# Nanobody mutations at the interface with a phage tail assembly protein

The target was a phage tail assembly protein from Bacillales, possibly a single domain of it.

Target sequence: MPALQKEATATTNDGLVITFKKPYPFEGKEYTEVNLSQLEQLSGEDMIETDRIFQSEGNFAPVPEMTFAYACILAARASDKPIEFFKGLPLKESVKLKNMVMGFLNN

Starting nanobody, numbered sequentially rather than by an antibody scheme: QLQLVESGGGLVQAGGSMRLSCAASGTSPLNIIGWHRQAPGKQRELVAKIFRKMILYDDSVKGRFTISRDNTKNTVYLQMNSLKVEDTAVYYCAAIIFLNGFELYWGQGTQVTVSS

The predicted pose of the binder on its target:
């Protein structure tokens, strides 16, 4: 079956960097990647705050960690990018982000 | 064959203690991520979650419940102390697996009833 499984597994071997297939324009700049290596530095307090923000945005899910909305919040906390950077990603890159965050939380 | 087996529920008096267990087979690809509960007429709500080594508790159980993991048995426990009537619910363990994307699995649930 398709290469999507290969891309999901690649996130664990490349440090926590998502490489974009095409340059991503955001606020007057073009990006070829985003580095989420600061996920390793987050603590339980970051997870508590991420849950709070998730709820404050009106989101509901039995397991928020499985949603794209949660991934965007956590990624913003783990980078120098605002949440709008992540929410605006093309769908293919959005799937990479969600799978990377889930993979990180589950090893 | 993907199975989660919850055990340890039952009837207990207020102030008492109980330990719940959630086990997957030792070769199971399921990663147990925590416990939720559902009281009659309410939505299922988080009790405790465990991701990597991060542990979070709902405020209603903080200080009374302790979640732990035994990796050698692929088992997660919920130690519940100082139980209150408000803790009465069906308790579900949750697990995730990567197949063609991440998928969520729930156990069948175990009833915990706290009598006054």
């Amino acid at each position: 079956m398709p290469a999507l499984q290969k891309e999901a597994t690649a996130t664990t071997n490349d440090g926590l960097v998502i490489t974009f297939k095409k340059p991503y324009p955001f606020e007057g700049k073009e990006y070829t990647e985003v580095n989420l290596s600061q996920l390793e530095q987050l603590s339980g307090e970051d997870m508590i705050e991420t849950d709070r923000i998730f709820q404050s945005e009106g989101n509901f899910a039995p397991v928020p960690e499985m949603t794209f909305a949660y991934a965007c919040i956590l990624a913003a906390r783990a980078s120098d990018k605002p949440i709008e950077f992540f929410k605006g990603l093309p769908l293919k890159e959005s799937v990479k982000l969600k799978n990377m965050v889930m993979g990180f939380l589950n090893n | 064959q993907l199975q989660l087996v919850e055990s340890g529920g039952g009837l207990v008096q207020a102030g008492g203690s109980m330990r719940l267990s959630c086990a997957a087979s030792g070769t199971s690809p399921l990663n147990i991520i925590g416990w939720h509960r559902q009281a009659p007429g309410k939505q299922r709500e988080l009790v405790a979650k465990i991701f990597r080594k991060m542990i979070l508790y709902d405020d209603s159980v903080k200080g009374r419940f302790t979640i732990s993991r035994d990796n050698t048995k692929n088992t997660v426990y919920l130690q519940m102390n100082s139980l209150k009537v408000e803790d009465t619910a069906v308790y579900y363990c949750a697990a995730i697996i990567f197949l063609n994307g991440f998928e969520l699995y729930w156990g069948q649930g175990t009833q915990v009833t706290v009598s006054s």

All structures and binding changes here were computed from each variant's modelled interface, not measured.

## CDR2 and the surface it faces

The first design carried K49R in CDR2 and was predicted to diminish binding sharply relative to the starting nanobody, which remained the baseline. The binder's Lys49 had formed salt bridges with target Asp51 and Glu65 while resting against Met47 and Glu65. With arginine, the complex could not be modelled reliably. The positive charge was preserved, so the broader guanidinium group may have fitted poorly between the acids.

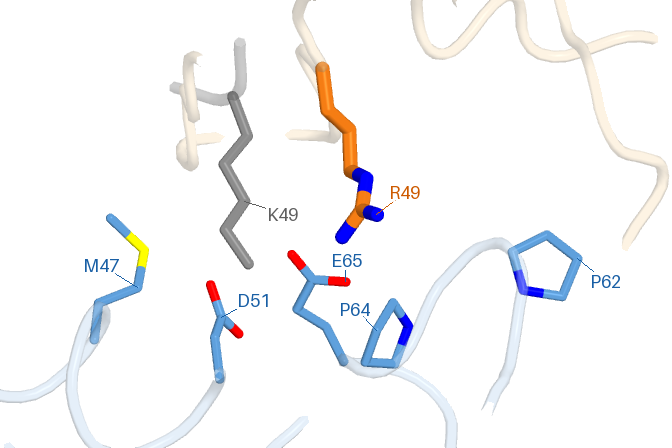
K49R beside target Met47, Asp51 and Glu65, with the old side chain in gray, the new one in orange and target residues in blue. Throughout, dashed lines are the polar contacts of just the one model drawn; the text goes by what most predictions agree on, which may be fewer bonds.

Pairing K49N with L56I, also in CDR2, gave much lower predicted affinity than the baseline. No dependable binding arrangement emerged. Asparagine is short and neutral and cannot replace lysine's salt bridges, while isoleucine reshaped a side chain that had touched target Met47 and Ile48. Either mutation could have contributed.

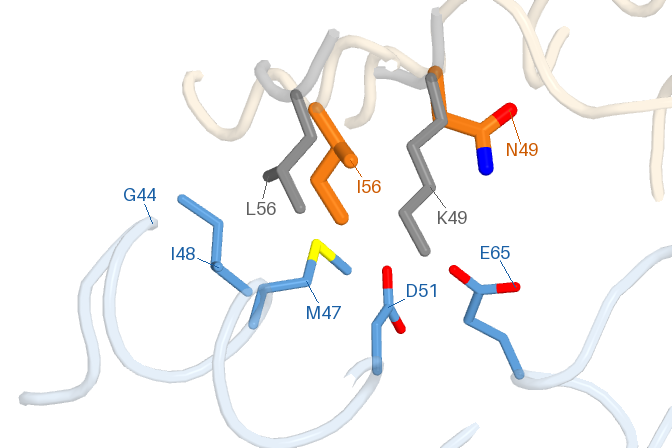
K49N and L56I, laid onto the earlier design's pose, near target Met47, Ile48, Asp51 and Glu65.

On its own, K49H was predicted to be very harmful. The nanobody's placement again became uncertain. Histidine has less reach than lysine and is mostly uncharged at neutral pH, which probably made it a poor partner for target Asp51 and Glu65. The baseline kept Lys49.

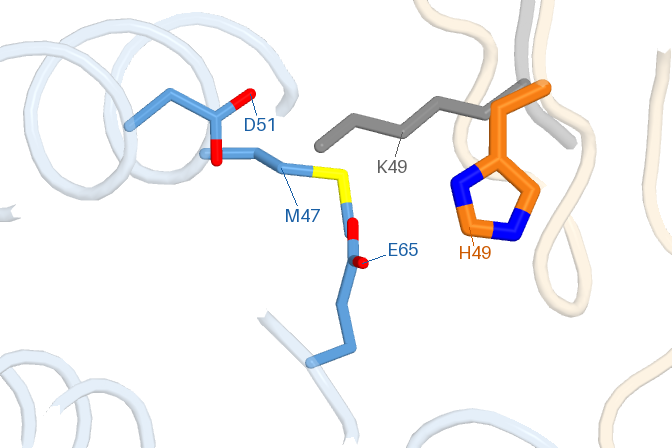
K49H, laid onto the earlier design's pose, with target Met47, Asp51 and Glu65.

With R52M in CDR2 and L104I in CDR3, predicted affinity decreased steeply. The binder's Arg52 had made a salt bridge with target Glu40 and hydrogen bonds to Asn107 and the backbones of Phe104 and Leu105. The binder's Leu104 had lain against target Val63 and Met66. Methionine lacks arginine's polar tip and isoleucine branches closer to the backbone than leucine, but the mutations came together and gave no reliable complex, so their effects could not be separated.

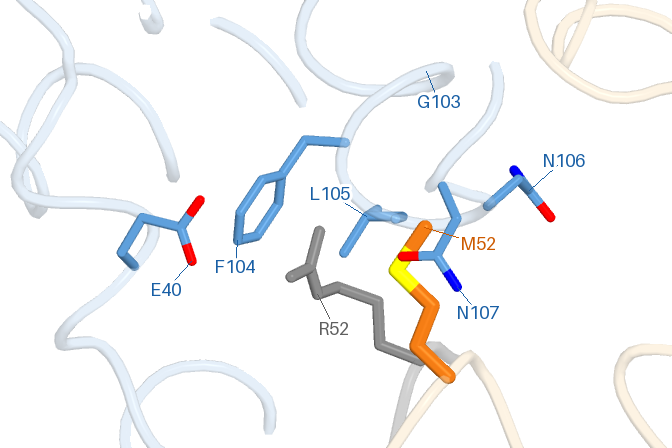
R52M, laid onto the earlier design's pose, near target Glu40, Phe104, Leu105 and Asn107.

The CDR2 mutation F51V was predicted to be harmless, leaving binding about the same. Valine kept phenylalanine's contacts with target Met47 and Leu105 but not those with Glu65 and Asn106. Elsewhere, binder Ile32 reached target Leu105 and Asn106, and binder Met54 reached target Ser43. Meanwhile, binder Ile96 and Leu104 parted from target Asn106 and Met66, respectively. Gains and losses apparently cancelled, and the baseline was unchanged.

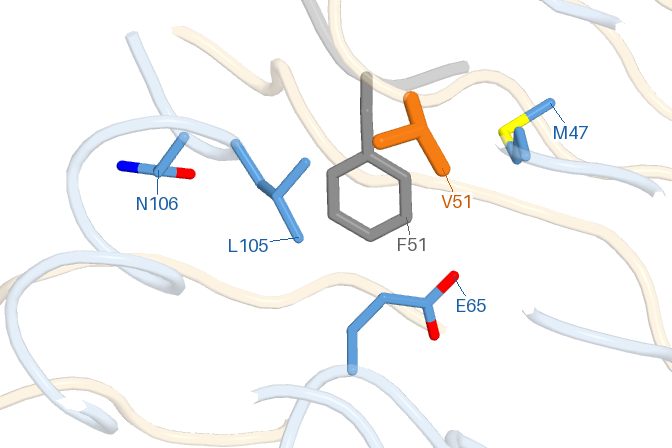
F51V among target Met47, Glu65, Leu105 and Asn106.

## Around the target's methionines

Introducing I96V into CDR3 was predicted to boost binding. The binder's Ile96 had leaned on the polar target residue Asn106, whereas Val96 met target Met66 and Met102. Trimming a single carbon seems to have let this nonpolar side chain settle among better-matched neighbours. This design became the baseline.

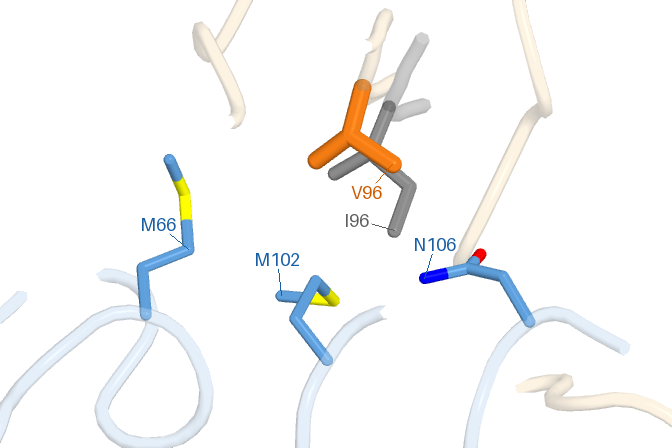
I96V with target Met66, Met102 and Asn106.

When M54F was added in CDR2, predicted affinity decreased. The binder's Met54 had touched target Ser43 and Met47, and the phenylalanine kept both while also reaching Leu42, Gly44 and Leu105. The contacts did not explain the decline, a reminder that a wider footprint need not mean a better fit. The mutation was set aside.

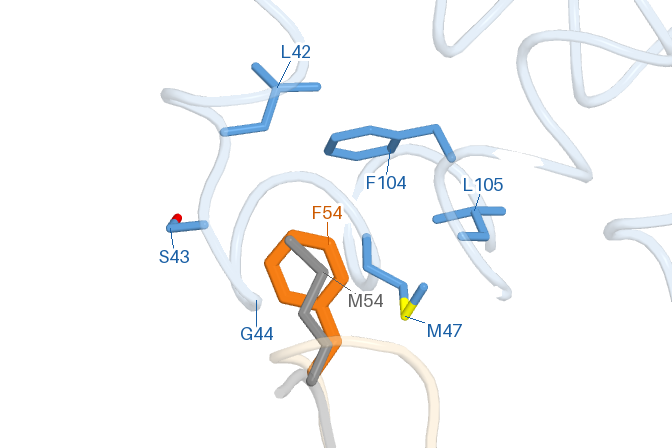
M54F near target Leu42, Ser43, Gly44, Met47 and Leu105.

F51V, now made in the baseline carrying Val96, was predicted to be helpful. Valine touched the same target residues as the phenylalanine it replaced: Met47, Glu65 and Leu105. Around it, binder Ile32 gained contact with target Leu105 and Asn106, binder Arg52 traded a hydrogen bond to the target backbone at Leu105 for one at Phe104, and binder Val96 lost target Met102.

The smaller side chain may have made room for the binder's Ile32, this time without sacrificing contact with target Glu65 or Met66. The same mutation thus fared differently in different backgrounds. The baseline now carried I96V and F51V.

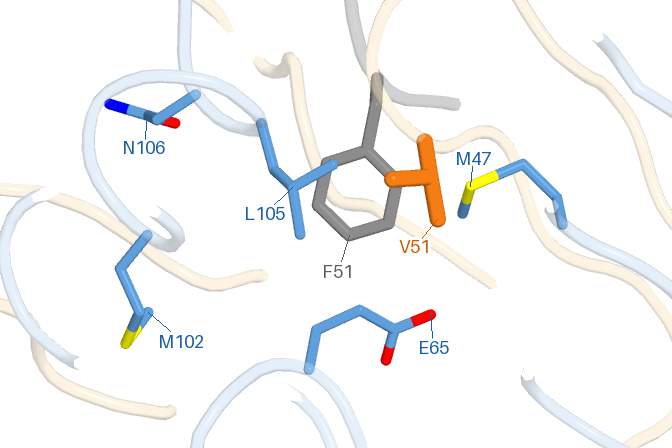
F51V surrounded by target Met47, Glu65, Met102, Leu105 and Asn106.

## The nonpolar face of CDR3

L104Y in CDR3 was predicted to diminish binding greatly. The binder's Leu104 had sat on a nonpolar patch formed by target Val63 and Met66, and the tyrosine design had no trustworthy placement. A rigid ring tipped with a hydroxyl may have been too large or too polar for that spot.

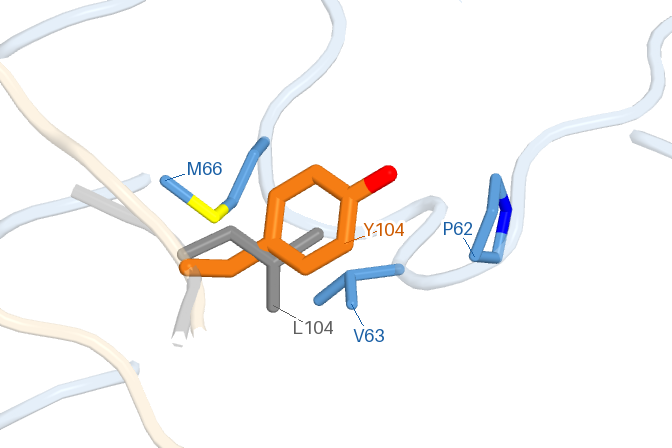
L104Y beside target Pro62, Val63 and Met66.

Predicted affinity was far lower than the baseline's after F102V in the same loop. The ring of binder Phe102 had stretched across Met102, Gly103 and Asn106 on the target's C-terminal helix. Glycine leaves an open patch on a helix that a flat ring can cover, and valine was probably too short to do so, although the model was too uncertain to show new contacts.

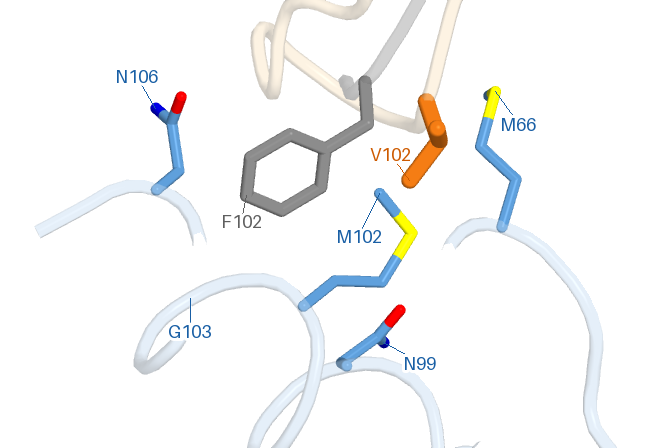
F102V, laid onto the earlier design's pose, near target Met102, Gly103 and Asn106.

The mutation L104F was predicted to be strongly harmful. In place of leucine's fit against target Val63 and Met66, there was no well-defined complex. Phenylalanine lacks tyrosine's hydroxyl, so ring size or shape was a likelier shared problem than polarity. The baseline retained both Phe102 and Leu104.

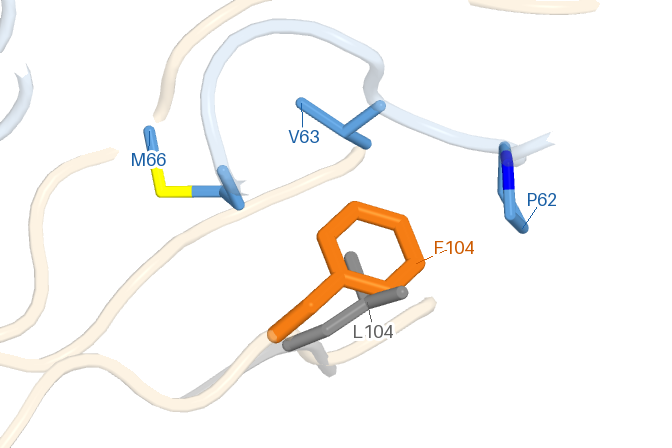
L104F with target Pro62, Val63 and Met66.

## Across the CDR loops

A design combining S28F in CDR1 with M54F in CDR2 was predicted to boost binding greatly. Binder position 28 made no persistent contact with the target as either serine or phenylalanine. The binder's Phe54 lay against target Ser43, Gly44 and Met47, just as methionine had in this baseline, and binder Ile32 gained contact with target Glu65.

These modest differences did not explain so large a change. M54F had been unfavorable while the binder still carried Phe51, so Val51 may have accommodated it better, or Phe28 may have acted indirectly through CDR1. Neither mutation was tested alone in this background, and both passed into the new baseline.

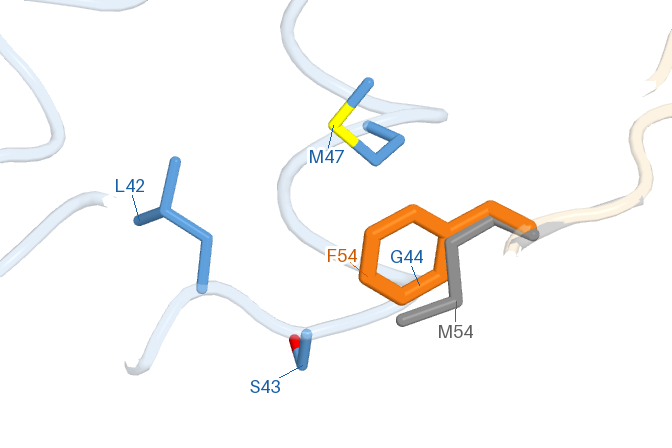
M54F beside target Leu42, Ser43, Gly44 and Met47.

Together, R52F in CDR2 and E103W in CDR3 made predicted affinity much lower. In this baseline, binder Arg52 rested against target Phe104 and Leu105, while binder Glu103 only grazed target Met66. The variant could not be positioned with any certainty. Either exchange of a flexible, charged side chain for a bulky aromatic one might have crowded the interface.

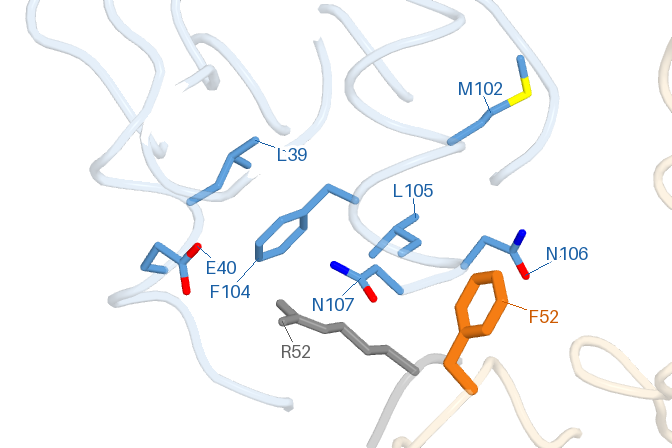
R52F near target Glu40, Phe104, Leu105 and Asn107.

The CDR3 pair F102L and L104H was predicted to be highly harmful. It removed the ring that had covered target Met102, Gly103 and Asn106 and put a polar ring where leucine had met target Val63 and Met66. No convincing complex resulted. This agreed with the single mutations at both positions, without revealing which mattered more here.

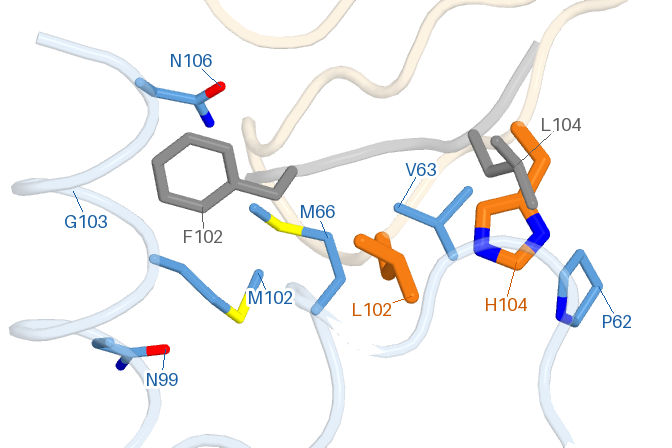
F102L and L104H with target Val63, Met66, Met102, Gly103 and Asn106.

After F54D in CDR2, predicted affinity decreased sharply. Aspartate stayed against target Gly44 and Met47 and formed a hydrogen bond to the Gly44 backbone, but lost Ser43. Binder Arg52 gained a hydrogen bond to the backbone of target Asn107, while binder Val51 lost target Glu65. The new bonds probably could not repay the cost of removing a broad nonpolar surface and placing a charge beside methionine. Phe54 stayed in the baseline.

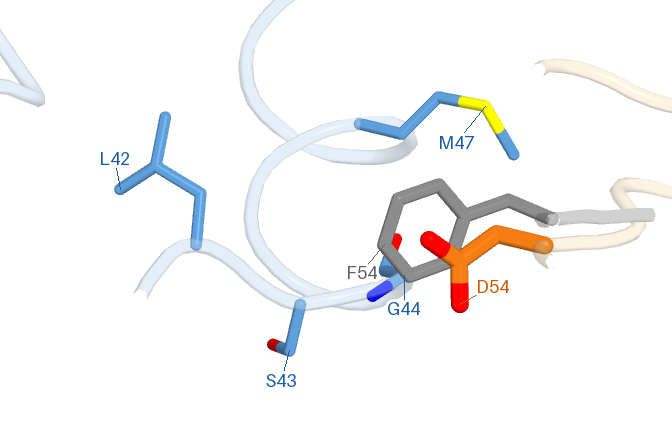
F54D near target Leu42, Ser43, Gly44 and Met47.

K49R, applied to the current baseline, was predicted to diminish binding severely. This time arginine was modelled with the same salt bridges as lysine, to target Asp51 and Glu65. It also pressed against Glu65, while binder Ile32 lost its contact with that residue. The bulkier group may have disturbed nearby packing, suggesting that charge alone was not enough at this position.

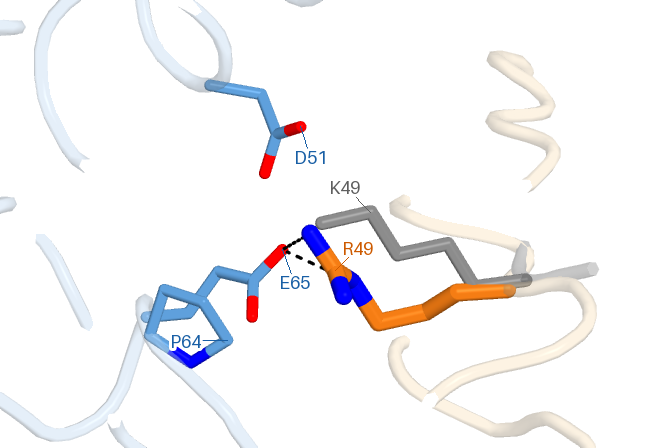
K49R with target Asp51, Pro64 and Glu65.

With L104K in CDR3, predicted affinity was far lower than the baseline's. The nanobody had no reliable placement, and lysine would have brought a charge to leucine's nonpolar partners, target Val63 and Met66. Taken with the aromatic substitutions, this suggested that the patch favored a nonpolar side chain of leucine's size and shape.

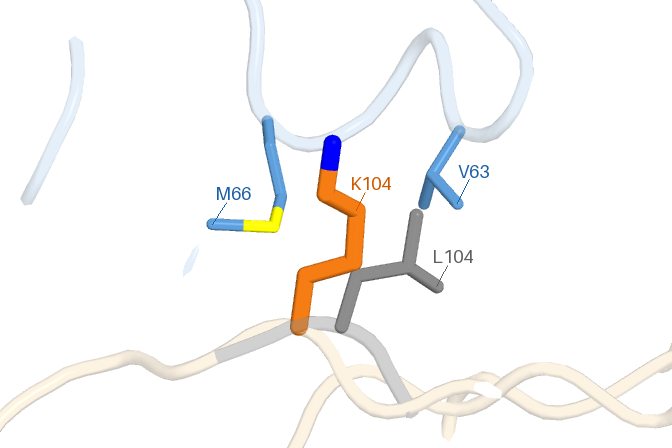
L104K beside target Val63 and Met66.

The CDR3 mutation F98Y left predicted affinity essentially unchanged. Both phenylalanine and tyrosine merely brushed target Asn106, so the added hydroxyl presumably had little to gain or disrupt. The baseline kept Phe98.

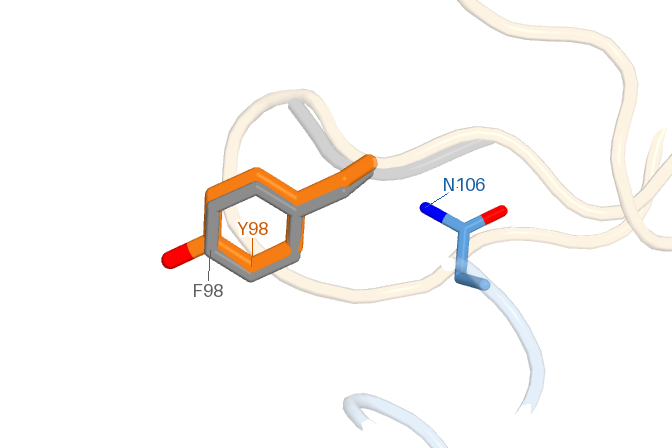
F98Y next to target Asn106.

## The interface as a whole

The best design overall carried S28F, F51V, M54F and I96V. Its interface was modelled with confidence, and its predicted affinity was much higher than that of the starting nanobody.

Final sequence: QLQLVESGGGLVQAGGSMRLSCAASGTFPLNIIGWHRQAPGKQRELVAKIVRKFILYDDSVKGRFTISRDNTKNTVYLQMNSLKVEDTAVYYCAAVIFLNGFELYWGQGTQVTVSS

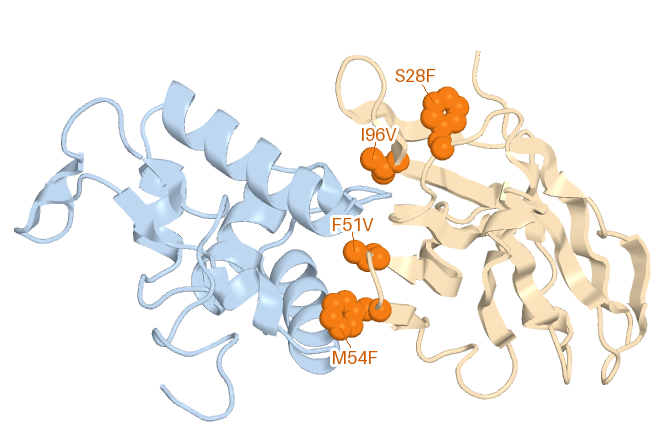
The whole final complex, with the target in pale blue, the binder in pale orange and the side chains that differ from the start as orange spheres.

Against this target, the predictions favored a largely nonpolar binding surface with a lysine at binder position 49, paired with target Asp51 and Glu65. In CDR3, they favored Leu104 on target Val63 and Met66, the Phe102 ring over target Gly103 and its neighbours, and a compact Val96 beside target Met66.

In CDR2, the preferences depended on context. A small Val51 near target Met47 and Leu105 was favored once the binder had Val96, and an aromatic Phe54 only in a binder that also had Val51 and Phe28. The binder's Arg52 and Leu56 were best retained, though neither was mutated alone. Its Asn31 and Ile32 met the target's C-terminal end, and its framework His36 and Trp106 met target Pro62, but alternatives there went untested.

The predictions argued against replacing the binder's Lys49, even with arginine, shrinking its Phe102, placing a ring or a positive charge at position 104, or putting aspartate at position 54.